Changing a Minibinder Against Phospholipase D, One Mutant at a Time

The target was phospholipase D from Serratia plymuthica, possibly one domain of it: MPAAQANTSVVTGFSPNGEALRLVIGTIASANTRVDVAAYTFTSKPVAEALVNALRRGVQVRVVADYKQNADRYSAITFLANQGVAVRLNDKYLAQHNKFLIVDSVTVQTGSFNYSSAASYKNAENVIVLLNAPGVASDYQSTFDQLWAEGQQVNKTY
The first baseline was a 65-residue minibinder: DDDDDDDDDFEEEEEFKKEFGITFKELRKALEEFGDKAEELQKKEGMTPLELIQYFFKLLDKYKN

The predicted pose of the binder on its target:
Amino acid sequence: MPAAQANTSVVTGFSPNGEALRLVIGTIASANTRVDVAAYTFTSKPVAEALVNALRRGVQVRVVADYKQNADRYSAITFLANQGVAVRLNDKYLAQHNKFLIVDSVTVQTGSFNYSSAASYKNAENVIVLLNAPGVASDYQSTFDQLWAEGQQVNKTY
Amino acid sequence: DDDDDDDDDFEEEEEFKKEFGITFKELRKALEEFGDKAEELQKKEGMTPLELIQYFFKLLDKYKN
């Protein structure tokens, strides 16, 4: 490849030994400008903590999640909204079943991993992170933007 | 199709502590410490995104006792 392009790096992590969770948290922790998350189930407290930390560092953080899966008041969605993270719920599909995040418009984390304790410690899961992959990130960003535009805001006080 | 998500904060932190060797409070501290350093590591030391993630993993290990 020509030397004028940044090299894409690919990292994998798996559950149930916490390896996937470590990689997801580490990917969020490395964010400088933006983290956009599309989630099916979002109940993981450590992933939510990483997003709140990013927000407090001045990173723009958005989460769009499936409506039915996250409507109860004990999900991490309520915690995120109350901490000031921009959160929407999407009910347009039978299931909004994506599980990915985009960091700084150049990094994508995807795989089977719901942002949940079961995905971290009980299920067999895979995570892949593509670093310095602006073309892939652009494709995922287009999908995220559509899901976000279709979503309804979660108010604080949930 | 069921995620079998936890409904108990105690159980989630117990699983986390078993795997990571630290509490959620220590995770928050590690995230803050890393956040304070990350921009400098990237800009001044030229760390790649992968190297930054690896640095974060080493930082988490430092909080273990």
Nothing here was measured in a lab: the structures were computed, and each effect was called from how a structure prediction model scored the interface.

1. The first mutant carried Phe24Met, in the binder's second helix. It was predicted to be tolerated, with affinity about level, so the baseline stayed as it was. Phe24 had packed against the target's Lys45 and Pro46. Met24 kept both contacts and added the target's Glu49. A likely reason for the small effect is that Met is also a sizeable, greasy side chain, able to cover much the same patch without an aromatic ring.

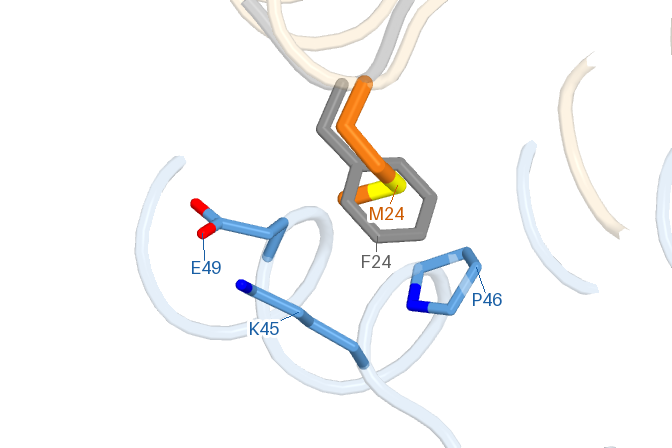
Close-up of Phe24Met, with the old side chain in gray, the new one in orange and the target's Lys45, Pro46 and Glu49 in blue. Throughout, dashed lines are the polar contacts of just the one model drawn; the text follows the consensus of the predictions, so the two can differ.

2. Next came Asp3Ser, in the loop at the start of the binder. Predicted affinity hardly moved, and the baseline was kept. Asp3 had made only glancing contact with the target's Tyr40, Thr41, Gln69 and Asn114, and Ser3 held no steady contact at all. The replacement removed a negative charge, but probably from a place where that charge was doing little.

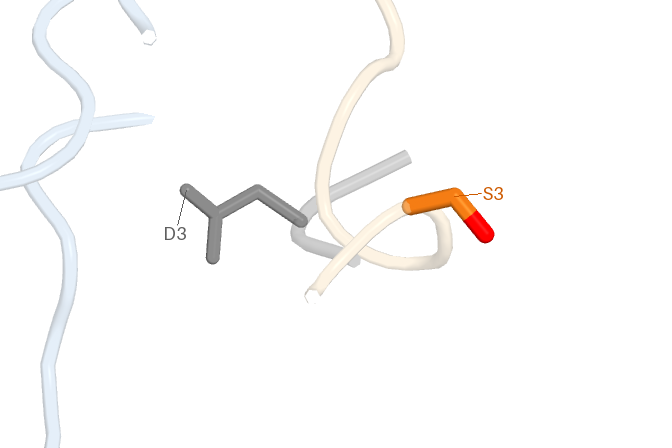
Close-up of Asp3Ser, with the old binder laid onto the new pose and no target residue close enough to be drawn.

3. The third mutant joined two replacements, Leu27Ala in the second helix and Ile53Asn in the third. Predicted affinity fell sharply, and the baseline was left unchanged. Leu27 had packed on the target's Pro46, and Ala27 lost that contact. Ile53 had packed on the target's Gly26, Thr27 and Leu131, while Asn53 only grazed Leu23, Gly26 and Thr27. The probable cause is lost greasy surface, since one new side chain was too short and the other polar. The two went in together, so the blame can't be divided.

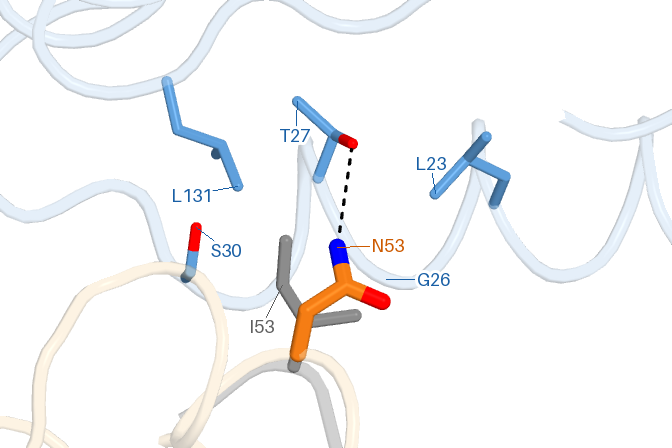
Close-up of Ile53Asn, with the target's Leu23, Gly26, Thr27, Ser30 and Leu131 drawn.

4. Then Asp5Lys, near the start of the first helix, swapped a negative charge for a positive one. It was predicted to be tolerated, and the baseline carried on without it. Asp5 had hydrogen-bonded to the target's Ser116, and Lys5 made no steady contact. Losing that bond cost little in the prediction, which suggests that this end of the helix contributed little to binding.

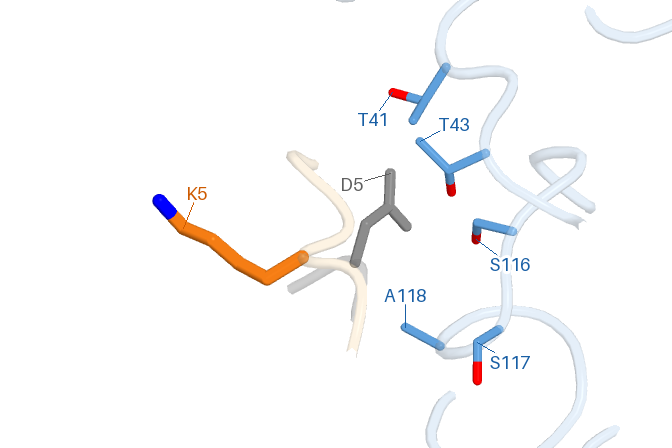
Close-up of Asp5Lys, with the target's Thr41, Thr43, Ser116, Ser117 and Ala118 drawn.

5. Phe57Glu put an acid in place of an aromatic ring in the third helix. Predicted binding was about as strong as before, so the baseline did not change. Phe57 had packed on the target's Arg22 and Leu23. Glu57 kept Arg22 but gave up Leu23. Having an acid beside a positively charged Arg may have made up for the lost greasy contact.

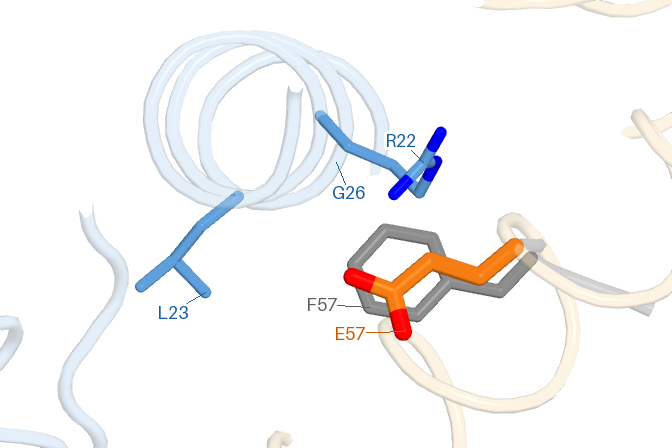
Close-up of Phe57Glu, with the target's Arg22, Leu23 and Gly26 drawn.

6. The next mutant was Ala38Lys, in the second helix. Predicted affinity rose, and this mutant became the new baseline. Ala38 had made no steady contact. Lys38 packed on the target's Ser30, and its side chain hydrogen-bonded to Asn32 and to the backbone of Ala31. There were costs: the binder's Gln42 lost its own hydrogen bond to Asn32, and Lys38 sat near the target's Arg57, which has the same charge. The likely reason for the gain is reach, because a long polar side chain could meet a polar stretch of the target that Ala was too short to touch.

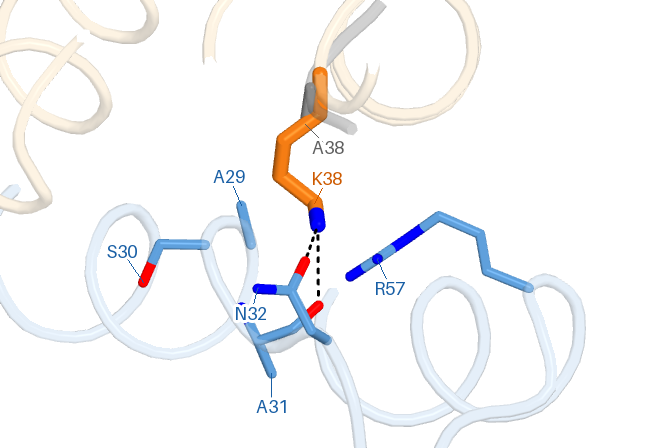
Close-up of Ala38Lys, with the target's Ala29, Ser30, Ala31, Asn32 and Arg57 drawn.

7. On that baseline, Glu15Gln in the first helix took away a charge but kept nearly the same size and shape. It was predicted to be tolerated, and the baseline stayed put. Glu15 had packed on the target's Tyr121. Gln15 did the same and added a hydrogen bond to Ser117. With the packing kept, the negative charge itself was probably not essential here.

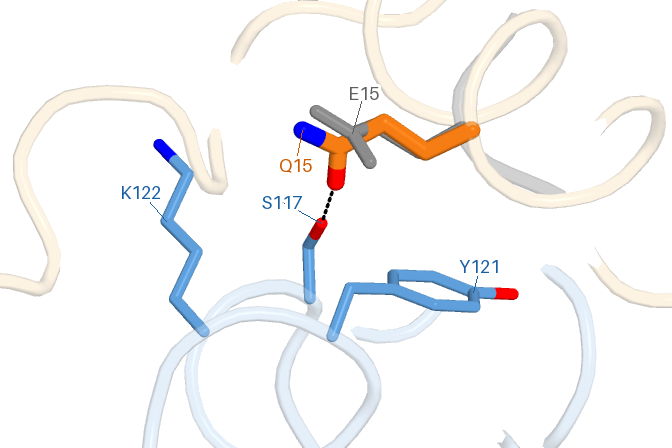
Close-up of Glu15Gln, with the target's Ser117, Tyr121 and Lys122 drawn.

8. Glu19Met/Phe20Tyr changed two neighbors in the first helix. The pair was predicted to be advantageous, and it was carried forward as the new baseline, on top of Lys38. Glu19 had packed on the target's Asn17, Gly18 and Tyr121, and Met19 kept the last two. Phe20 had packed on Leu21 and Arg22. Tyr20 held both, added Gly18, and its side chain hydrogen-bonded to the backbone of Gly18 and Arg22. One possible reason is that uncharged, greasy Met suited the aromatic ring of Tyr121 better than Glu did. This mutant alone can't say which replacement brought the gain.

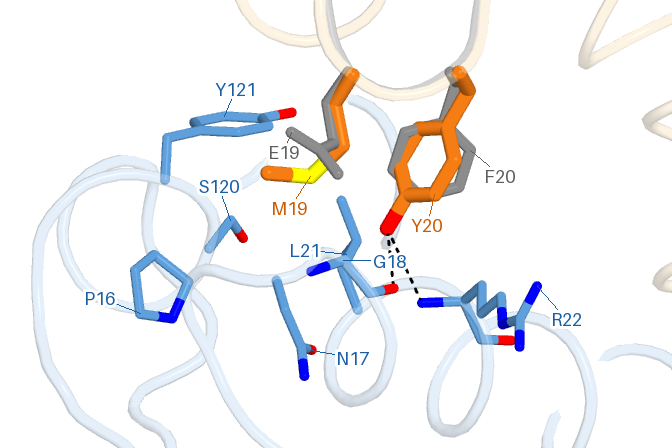
Close-up of Glu19Met and Phe20Tyr, with the target's Pro16, Asn17, Gly18, Leu21, Arg22, Ser120 and Tyr121 drawn.

9. Position 24 came up again, this time as Phe24Thr. Predicted affinity was essentially unchanged, and so was the baseline. Unlike Met24, Thr24 lost the contacts with the target's Lys45 and Pro46, being smaller and more polar. Meanwhile, the binder's Leu27 gained packing on Ile25. Since the design got by without the Phe24 contacts, they were probably not carrying much of the predicted binding.

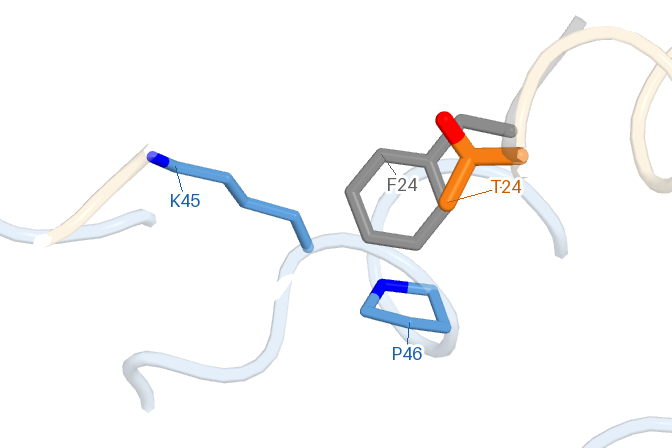
Close-up of Phe24Thr, with the target's Lys45 and Pro46 drawn.

10. Glu15Leu/Phe57Ser paired a first-helix replacement with one in the third. Together they were predicted to be tolerated, and the baseline was not replaced. Glu15 had packed on the target's Tyr121 and formed a salt bridge with Lys122. Leu15 gave up the salt bridge but packed on both residues. Ser57 lost Leu23 but kept Arg22, now through hydrogen bonds as well as packing. Polar contact with Arg22 may have offset the missing ring, as could have happened with Glu57.

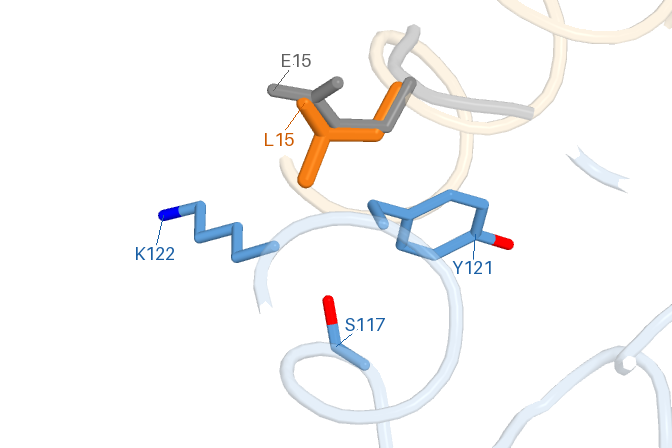
Close-up of Glu15Leu, with the target's Ser117, Tyr121 and Lys122 drawn.

11. Glu15Leu/Tyr20Phe used Leu15 again and returned position 20 to Phe. Predicted affinity held about level, and the baseline kept Glu15 and Tyr20. Leu15 packed on the target's Tyr121 without the salt bridge to Lys122, though the binder's Asp6 now formed one with that Lys. Phe20 lost the hydrogen bonds to the backbone of Gly18 and Arg22, yet still packed on Gly18, Leu21 and Arg22. The greasy ring probably mattered more at position 20 than the hydroxyl, although a small benefit from Leu15 could have hidden a small loss.

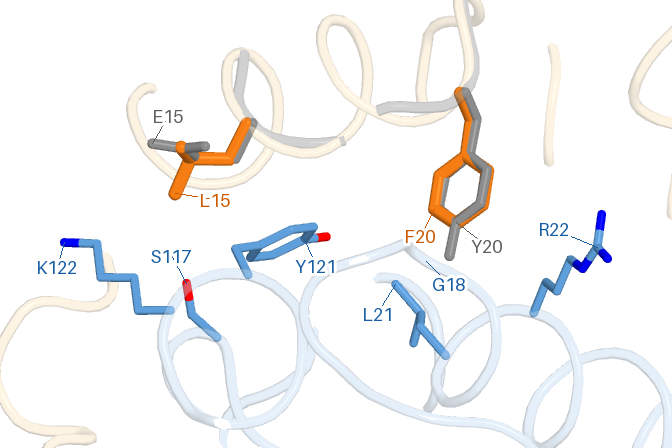
Close-up of Tyr20Phe and Glu15Leu, with the target's Gly18, Leu21, Arg22, Ser117, Tyr121 and Lys122 drawn.

12. Phe16Asn/Leu50Gly altered the first and third helices at once. This mutant was predicted to be badly damaging, and the baseline went on without it. Phe16 had packed on the target's Leu21 and Pro46, and Asn16 had no steady contact. Leu50 had packed on Leu131, which Gly50 scarcely reached. The binder also shifted on the target, and Glu12 and Asp9 lost their contacts with Lys45. Swapping two large greasy side chains for a polar one and none at all probably loosened the interface, but the shares can't be separated.

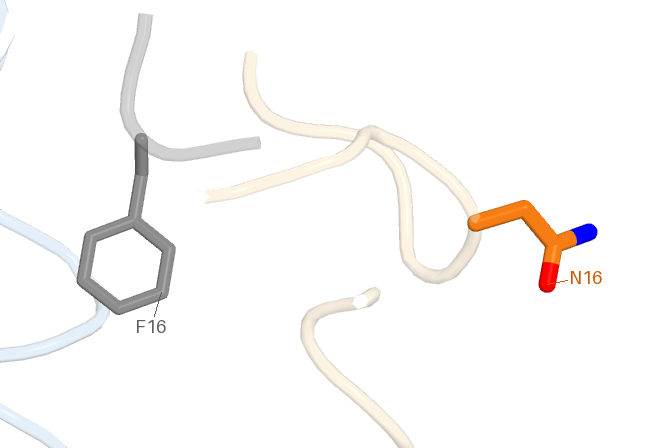
Close-up of Phe16Asn, with the old binder laid onto the new pose and no target residue close enough to be drawn.

13. Asp5Ser returned to the start of the first helix. It was predicted to be tolerated, and the baseline stood. In this baseline Asp5 only brushed the target's Arg73 and Tyr74, and Ser5 made no steady contact. Lys5 had been tolerated too, so neither the charge nor the size of this side chain seems to have counted for much.

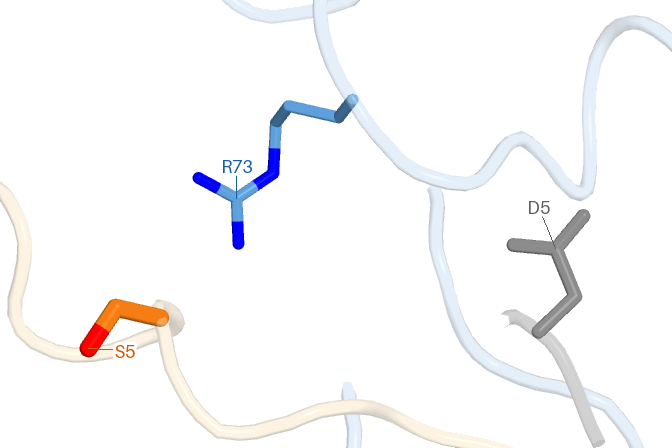
Close-up of Asp5Ser, with the old binder laid onto the new pose and the target's Arg73 drawn.

14. Ile53Met/Phe57Met placed two Met residues in the third helix. Predicted binding was weaker, and the baseline was retained. The contacts don't explain why. Met53 still packed on the target's Leu131 and added Gly26, and Met57 still packed on Arg22 and Leu23, with a hydrogen bond from its own backbone to Arg22. Other replacements of Phe57 had been tolerated, which points some suspicion at position 53, but the pair was never split.

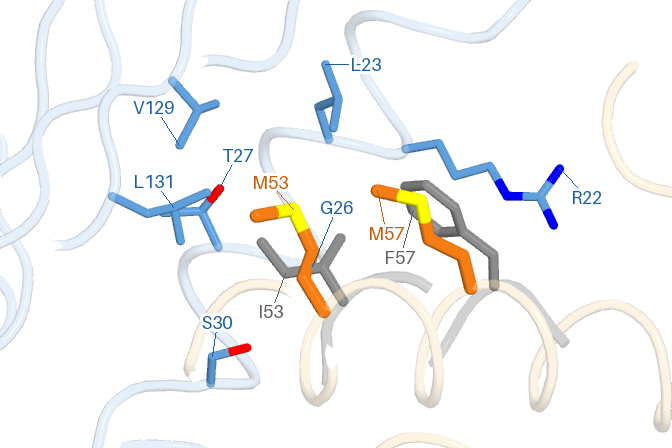
Close-up of Ile53Met and Phe57Met, with the target's Arg22, Leu23, Gly26, Thr27, Ser30, Val129 and Leu131 drawn.

15. Arg28Gln, in the second helix, removed a positive charge. Predicted affinity stayed about the same, as did the baseline. Arg28 had packed on the target's Glu49 and formed a salt bridge with it. Gln28 kept the packing and replaced the salt bridge with a hydrogen bond. That remaining polar contact was probably enough to hold the predicted affinity level.

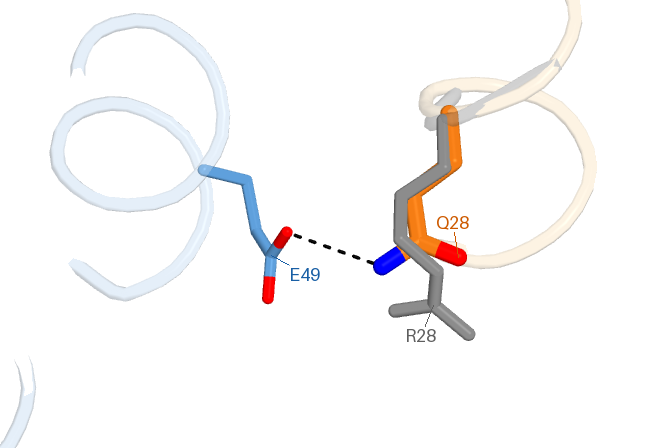
Close-up of Arg28Gln, with the target's Glu49 drawn.

16. Glu12Lys/Phe56Tyr combined a charge reversal in the first helix with an added hydroxyl in the third. Predicted affinity decreased, and the baseline was unchanged. Glu12 had packed on the target's Ser44, Lys45, Pro46, Ser117 and Tyr121, and its side chain had hydrogen-bonded to the backbone of Lys45. Lys12 kept none of this, and the binder shifted. Tyr56 still packed on Ile25 and Gly26. Repulsion between Lys12 and the target's Lys45 is a plausible cause, though Tyr56 can't be cleared.

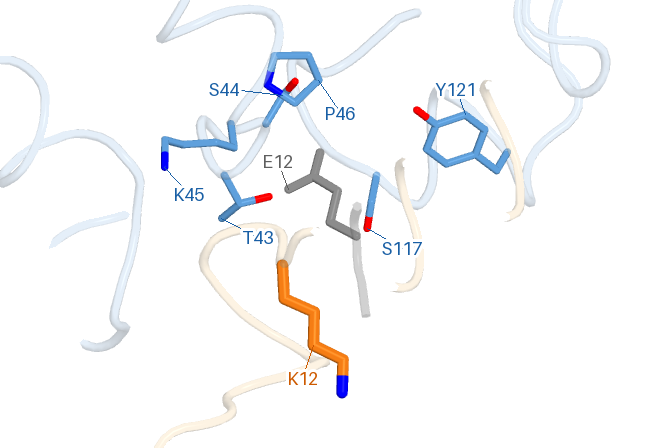
Close-up of Glu12Lys, with the target's Thr43, Ser44, Lys45, Pro46, Ser117 and Tyr121 drawn.

The overall best was the baseline with Ala38Lys, Glu19Met and Phe20Tyr, predicted to bind more strongly than the starting design: DDDDDDDDDFEEEEEFKKMYGITFKELRKALEEFGDKKEELQKKEGMTPLELIQYFFKLLDKYKN

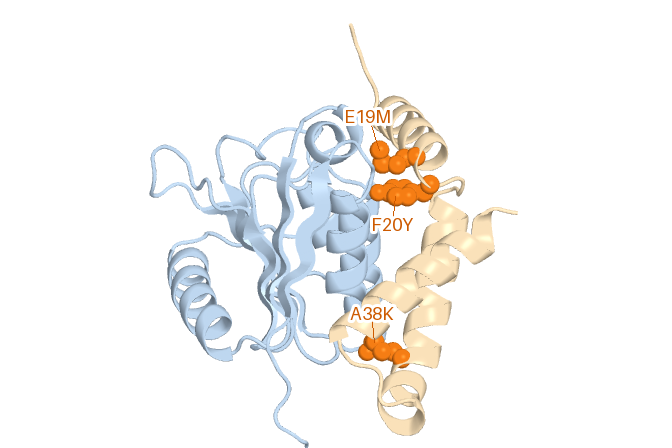
The whole final complex, with the target in pale blue, the binder in pale orange and the side chains that differ from the start as orange spheres.

So what does this target want from a binder? The predictions favor a greasy core across all three helices. Leu27 and Phe16 met the target's Pro46, and Leu50 and Ile53 met Leu131. Keep these large and greasy: both mutants that cut them down or made them polar were predicted to be far weaker, though each changed two positions.

Around that core, the clearest single lesson is Lys38, a long polar side chain for the target's Ser30, Ala31 and Asn32. Position 12 favors an acid near Lys45, and a positive charge there is best avoided, with the doubt that Phe56 changed too. Met19 and an aromatic residue at 20 suit the stretch around Gly18, Arg22 and Tyr121, but their shares remain unknown.

Positions 3, 5, 15, 24 and 28 look freer, as every replacement tried there was predicted to be tolerated. Position 57 accepted Glu, and also Ser alongside Leu15, but Met57 together with Met53 was predicted to be weaker.